Side-chain changes in a nanobody designed against GlnQ

Target, the bacterial glutamine transport ATP-binding protein GlnQ: MSMIEVKNVTKSFGDLTVLKDFSVDFNQEGVTVLLGPSGTGKSTLLRCINALETIDSGDIIVNGLSVKEKKNLRQIRLDCGMVFQKTVLFPHLNVMQNLTMSPVKLLKMNKKEAEEKANFYLKMVGLESKAQAMHNELSGGEQQRIAIARALMMNPKALLLDEVTSALDPEMTSEVLKILETLAGEGVCMLCVTHEMQFARHVASRIIFMDKGIAAADETAENFFSVVRKENERIAKFLQFIGE

Starting nanobody: EVQLVESGGGLVQPGGSLTLSCAASGFTFSNRAMAWYRQAPGKKRELVAGINIFGKTLYMDSVKGRFTISRDNAKNSVYLQMNSLRAEDTAVYYCATAFVITVSDLRNEDFIDLWGQGTLVTVSS

Predicted complex (target, then binder):
Amino acid sequence: MSMIEVKNVTKSFGDLTVLKDFSVDFNQEGVTVLLGPSGTGKSTLLRCINALETIDSGDIIVNGLSVKEKKNLRQIRLDCGMVFQKTVLFPHLNVMQNLTMSPVKLLKMNKKEAEEKANFYLKMVGLESKAQAMHNELSGGEQQRIAIARALMMNPKALLLDEVTSALDPEMTSEVLKILETLAGEGVCMLCVTHEMQFARHVASRIIFMDKGIAAADETAENFFSVVRKENERIAKFLQFIGE
Amino acid sequence: EVQLVESGGGLVQPGGSLTLSCAASGFTFSNRAMAWYRQAPGKKRELVAGINIFGKTLYMDSVKGRFTISRDNAKNSVYLQMNSLRAEDTAVYYCATAFVITVSDLRNEDFIDLWGQGTLVTVSS
């Protein structure tokens, strides 16, 4: 059944309404990519799901828990591993400490166990040698790979990925996307805001095109890229604008 | 003590069903990929099914559609539901674990760091 239910959500910032009576359900499996012009509510939706932004009306239910209940927010954030465009590592903690602090404190994981798991994810993201590094010794791409590893340390039900490569140069982008592609192939459920079309074509099972605060299309990735883009002028124009 | 203990093997008629269980102890089960291997007399041990920490599964071709691997992290257990059993499924079945993400890595025995003692499944009329 649905893991995340967005029910008639409206969200505005001053006079700008970015989600307009918006409804969508997300399953427990697969990679969904949110596409659309800037300012159409894509990142706002992810932040509302993770309860980092409040909604003005409607409701969001994450694994049976409403974001409107303060008592639910801890569990919602554990279930949804959020990775932001600009990663914020704890600046006074090294990489290992950034990865292990939350599992030890929040999941009561044994410290040795947490370190073993952290080393495992560091190997996966290609940063074994950086376990003792401080944040200022890491490139932006390395920090994003650490942020992905940190999210995974909490055994999330889904990753929420908010333009995680947009501040990175092409080489760093490629490194992060390769990790995300590996995770997608291994069954990690993902909800992605991205304009990386090669990534979307390669890994997405579902595309939601957001425009003017609504879901203008909600299709399988195959159908979206083959049929829907040809039949929908708004989508065709968007894709042409980004060089597709 | 770190160990894997299989159970549920036995004698079954062709077309029958069995459920194998493997109980794990002494390590964090949810951090490990799990596998079932089997070894028939005179043959090499081969992967039957695998499941990674995210629930992604892998099956050998001859068991697809007949066998289902599952895991229960709360009970530290992995299961193999075997349906429509055939004489060729007769083997000792081993529970195995590896510290890997990629489910296909379970095909490489070099990545397996712990084996159970095995449970015998005999399919005979």

The site is a largely helical surface where target F120, Y121, M124 and L152 form a hydrophobic patch among charged residues. The starting nanobody hydrogen-bonds to target E113 and K117 through CDR1 and to target G185 and E186 through CDR2, while CDR3 lies against the patch and also reaches E186. Numbering is sequential along each chain and follows no antibody scheme.

All structures and outcomes here are computed, not measured in an assay. Each mutant is compared with the parent sequence, the best design up to that point, and all changes are in the binder.

1. The sequence containing N31→Q is predicted to bind the target more loosely. In CDR1, N31 rests against target K117 and hydrogen-bonds to it. Glutamine carries the same amide one carbon farther out, which may disturb that fit in this background, but the mutant cannot be placed reliably. N31 stays.

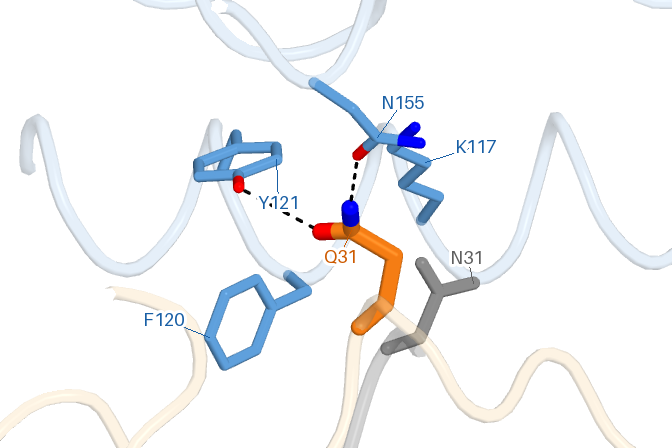
Binder N31→Q, with the old side chain in gray, the new one in orange, and target K117, F120, Y121 and N155 in blue. In every panel, a dashed line is a polar contact in that particular model; the text counts only contacts that most of the models share.

2. With V103→I, predicted binding gets better. Both CDR3 residues hydrogen-bond to target E186 through their backbone, so the contacts do not explain the gain from an extra carbon. This mutant becomes the parent sequence.

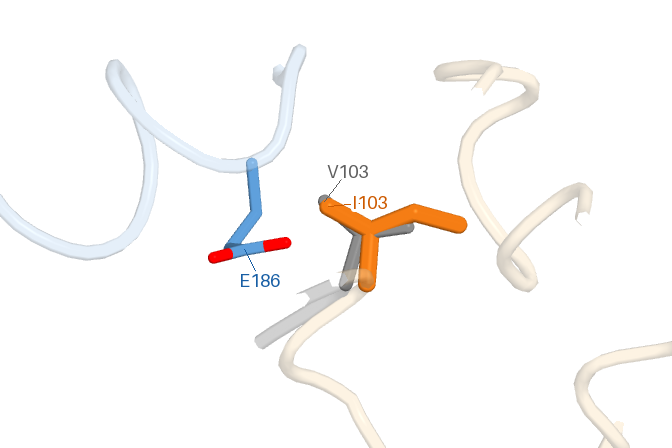
Binder V103→I beside target E186.

3. Under K56→R, interaction with the target is expected to be disfavoured. In CDR2, K56 hydrogen-bonds to the backbone of target G185 and lies against G185 and E186. Arginine keeps the charge and the bond but loses the packing on G185, suggesting that its broad tip fits less well than slender lysine. K56 is retained.

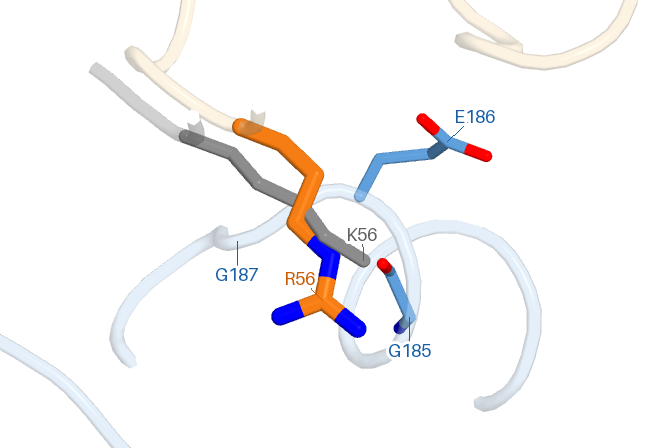
Binder K56→R with target G185, E186 and G187.

4. For T102→I, binding is expected to hold about level. Either side chain at this CDR3 position leans on target E186, so the threonine hydroxyl appears dispensable when the branched shape is preserved. The change is not adopted.

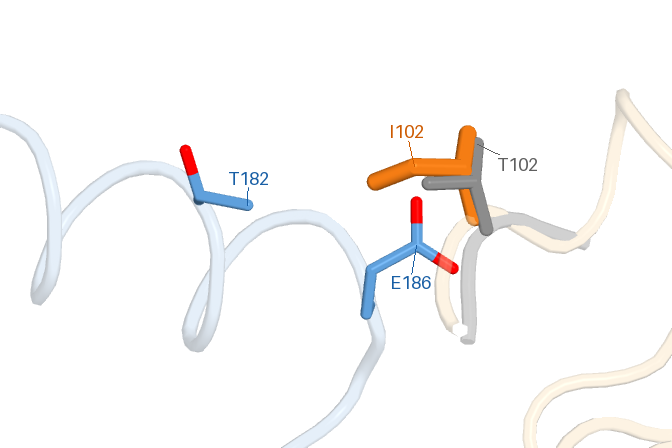
Binder T102→I with target T182 and E186.

5. The predicted effect of I53→Y is a large decrease in binding. In CDR2, I53 only grazes target Y121, and the mutant's position on the target is uncertain. The larger ring may be hard to accommodate. I53 stays.

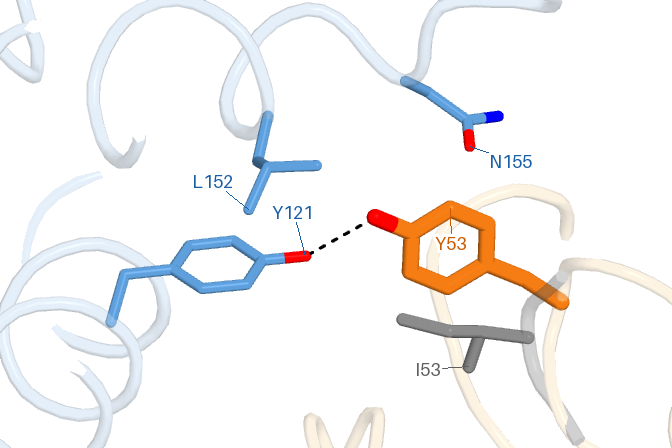
Binder I53→Y with target Y121, L152 and N155.

6. The sequence containing F99→N is predicted to bind about as tightly as the parent sequence. The CDR3 ring rests on target E116 and F120, whereas asparagine only brushes them. That packing seems to contribute little at this stage. The parent sequence keeps F99.

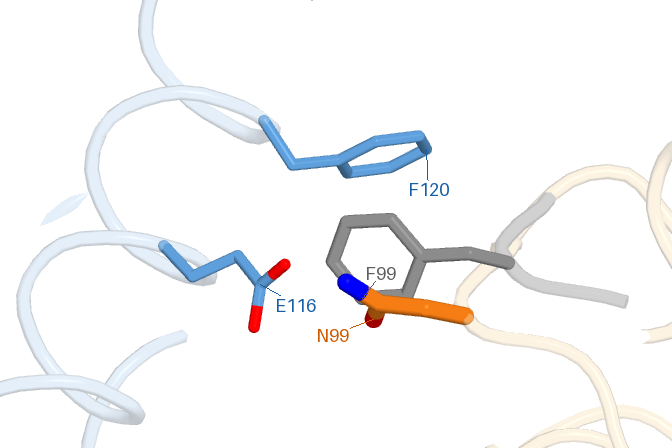
Binder F99→N with target E116 and F120.

7. With N31→Q/T102→N/I103→V, predicted binding gets much worse. In the parent sequence, binder N31 engages target K117, and binder T102 and I103 engage target E186. No dependable structure of the mutant complex emerges. Q31 and V103 have each fared worse than their alternatives, but the loss cannot be assigned to any one change. None is carried forward.

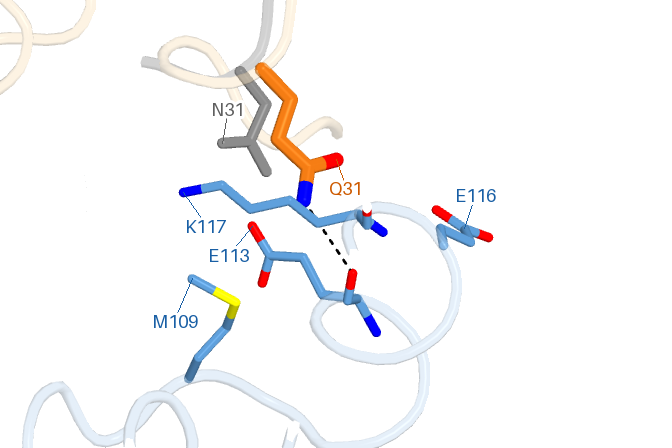
Binder N31→Q with target M109, E113, E116 and K117.

8. Under N52→H, the modelled interaction is strongly disfavoured. In CDR2, N52 hydrogen-bonds to both the backbone and the side chain of target E186. A bulkier imidazole probably cannot reproduce the geometry of the small amide, although the mutant's placement is too uncertain to confirm this. N52 is retained.

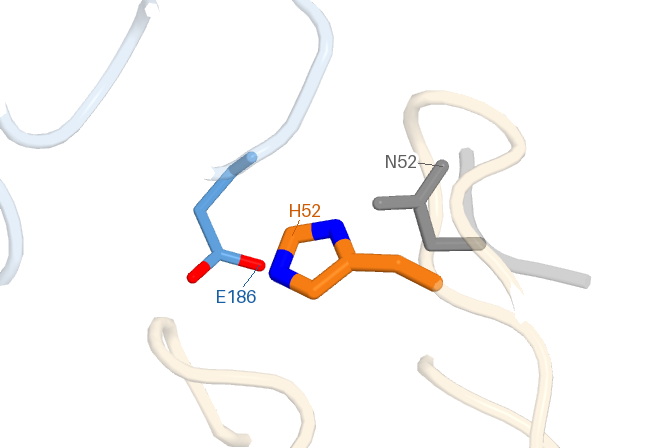
Binder N52→H beside target E186.

9. For I53→Y/F99→I/T102→S, binding is expected to fall. Binder Y53 now hydrogen-bonds to target K117 and N155, so the ring can find a place in this background. However, binder I99 keeps target F120 without E116, binder S102 scarcely reaches target E186, and binder I101 exchanges target F120 for K123. Thinner CDR3 packing may outweigh the new bonds, though the three changes cannot be separated. The parent sequence stands.

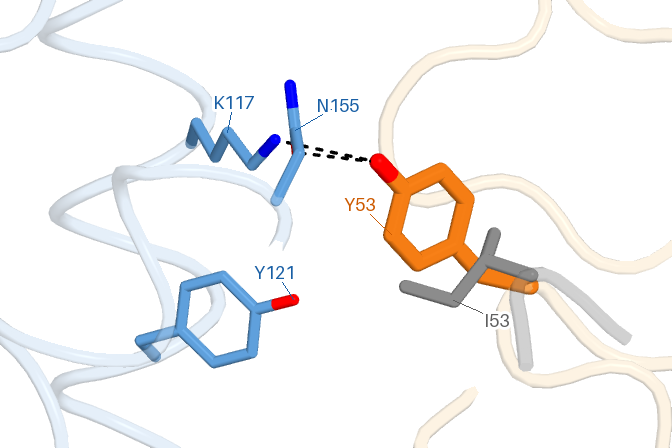
Binder I53→Y with target K117, Y121 and N155.

10. The computed effect of K56→Y is a large decrease in binding. The change removes the amine that bonds to the backbone of target G185, and the mutant has no trustworthy placement. Together with the arginine result, this suggests that the end of this target helix suits a slim, flexible, positive side chain. K56 stays.

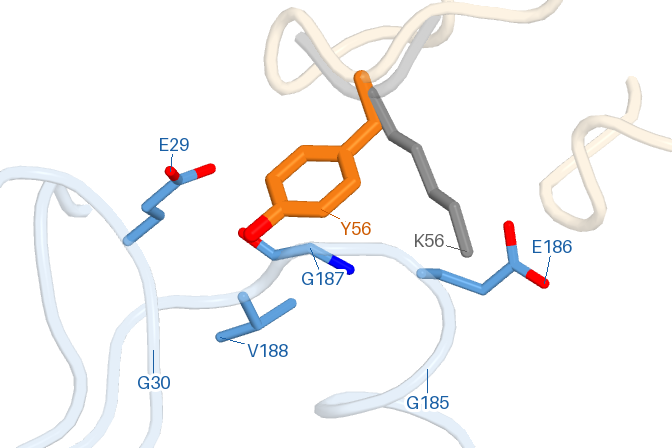
Binder K56→Y, laid onto the pose of the parent sequence, with target G185, E186, G187 and V188.

11. The sequence containing F54→Y is predicted to bind more tightly. The CDR2 ring stays on target V188 and trades E186 for G187. Elsewhere, binder N31 gains a hydrogen bond to target N155 and binder F99 gains packing on target E113 and K117, while binder I101 leaves target F120. The benefit may therefore come from a resettling of the wider interface. Y54 enters the parent sequence.

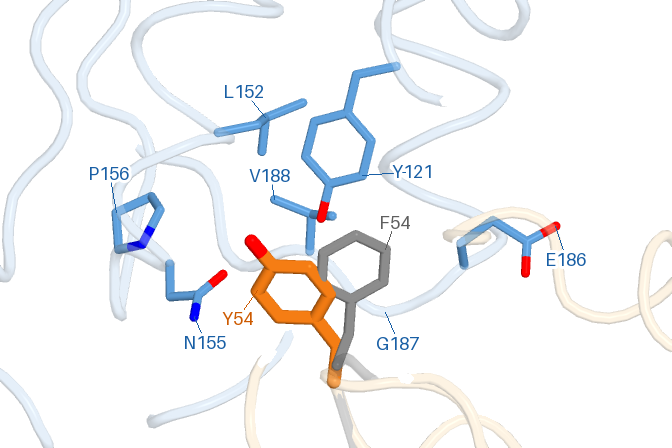
Binder F54→Y with target L152, N155, P156, E186, G187 and V188.

12. With N31→Q/T102→I/I103→V, predicted binding gets better. Binder Q31 keeps the hydrogen bonds to target K117 and N155 and adds packing on M109 and N155. Binder I102 extends its position's reach from target E186 to M124 and T182, and binder V103 preserves the backbone bond to E186. New hydrogen bonds join the backbone of binder S30 to target N155, and binder Y54 to the backbone of target P156, while binder F111 loses target K123. None of these residues is preferred in the earlier single comparisons, so the gain may depend on their combination or on binder Y54. All three changes are carried forward.

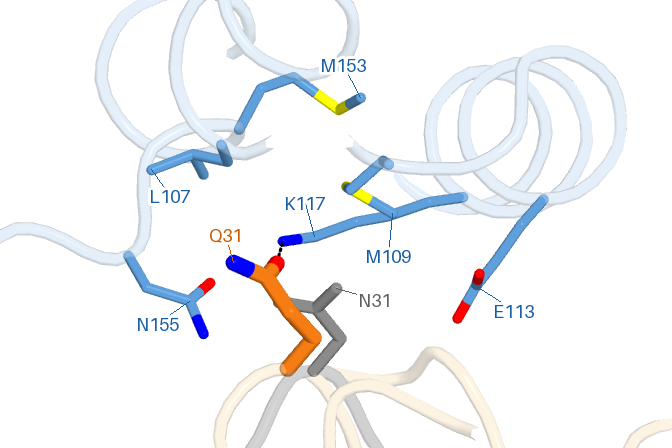
Binder N31→Q with target M109, E113, K117 and N155.

13. Under I101→M, the interaction is expected to be essentially unaffected. In CDR3, methionine keeps the contacts of isoleucine with target Y121, M124 and L152 but gives up L183 and E186. Covering the shared hydrophobic group appears sufficient. I101 remains.

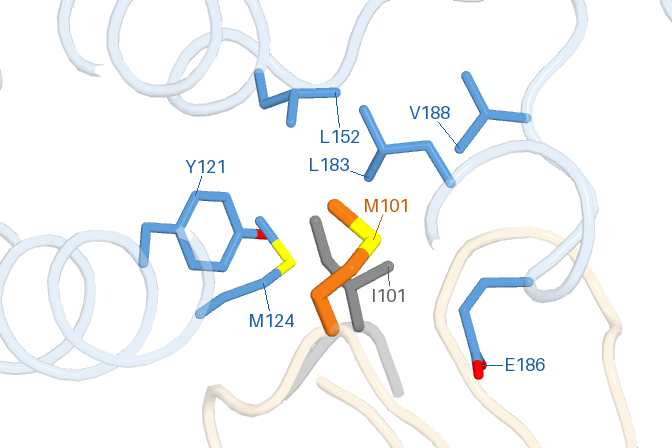
Binder I101→M with target Y121, M124, L152, L183 and E186.

14. For V100→F, binding is expected to fall sharply. Both CDR3 residues sit against target F120, but in the mutant, binder I101 loses target M124 and L152, and binder F99 loses target M109. Binder I53 gains a contact with target N155. The larger ring probably pushes its neighbours away from their hydrophobic partners. V100 is retained.

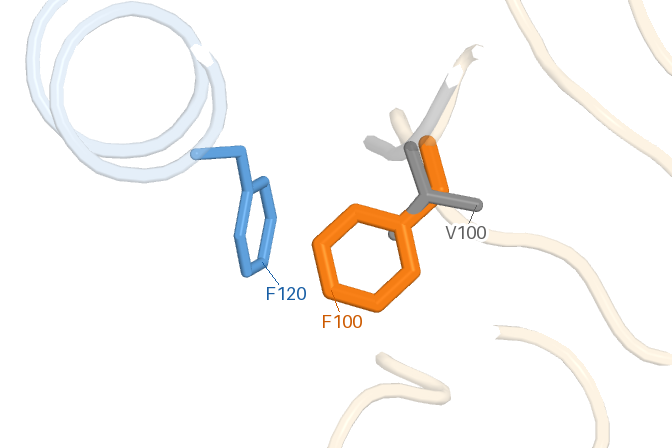
Binder V100→F beside target F120.

15. The predicted effect of S104→G is a decrease in binding. Neither CDR3 residue touches the target consistently. Even so, binder F99 loses target M109 and binder I101 loses target E186, while binder I53 and F111 pick up target N155 and K123, respectively. The cause is presumably indirect, perhaps a loop made more flexible by glycine. S104 stays.

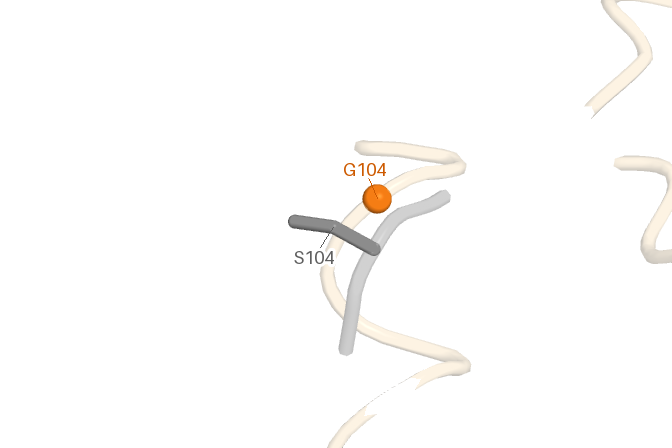
Binder S104→G, with no target residue near enough to be drawn.

16. The sequence containing R32→Y/F99→N/V100→F is predicted to bind far more loosely. In CDR1, the salt bridge from R32 to target E113 disappears, as does the packing of binder F99 on target M109, E113, E116 and K117. Neither replacement makes a lasting contact, although binder F100 still meets target F120. Binder S30, Q31 and I101 also lose target N155, M109 and M124, respectively. Because V100→F alone gives a large predicted loss, the cost of the other two changes is unresolved. The parent sequence stands.

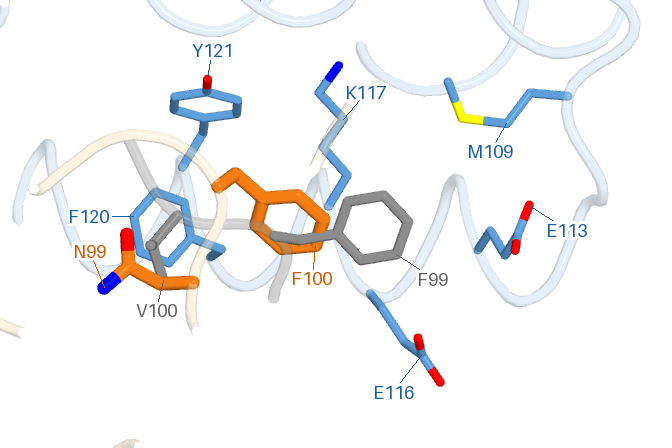
Binder F99→N/V100→F with target M109, E113, E116, K117, F120 and Y121.

The best design is mutant 12, which differs from the start by N31→Q/F54→Y/T102→I. Its interface is modelled with confidence, and it is predicted to bind far better than the starting nanobody.

Final nanobody: EVQLVESGGGLVQPGGSLTLSCAASGFTFSQRAMAWYRQAPGKKRELVAGINIYGKTLYMDSVKGRFTISRDNAKNSVYLQMNSLRAEDTAVYYCATAFVIIVSDLRNEDFIDLWGQGTLVTVSS

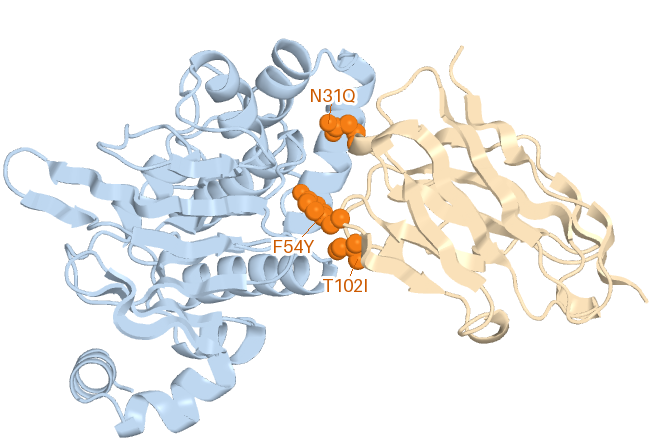
The final complex, with the target in pale blue, the binder in pale orange and the side chains that differ from the start as orange spheres.

The predictions favour a binder that covers the hydrophobic patch of GlnQ and bonds to the polar groups around it. In CDR3, they favour a compact V100 against target F120, isoleucine or methionine at 101 against target Y121, M124 and L152, and a branched residue at 102. Binder position 103 bonds to target E186 through its backbone as either valine or isoleucine. In CDR2, the preferred set is a small amide at 52 for target E186, tyrosine at 54 for target P156, G187 and V188, and lysine at 56 for the backbone of target G185. In CDR1, an amide at 31 serves target K117 and N155, with glutamine favoured only alongside binder Y54, I102 and V103. Binder R32 and F99 both meet target E113, but their separate worth in the final design is untested.

The predictions argue against phenylalanine at binder position 100, tyrosine at 53, histidine at 52, arginine or tyrosine at 56, and glycine at 104. They also suggest that a change which is neutral or unfavourable alone can deserve another test once the surrounding interface has changed.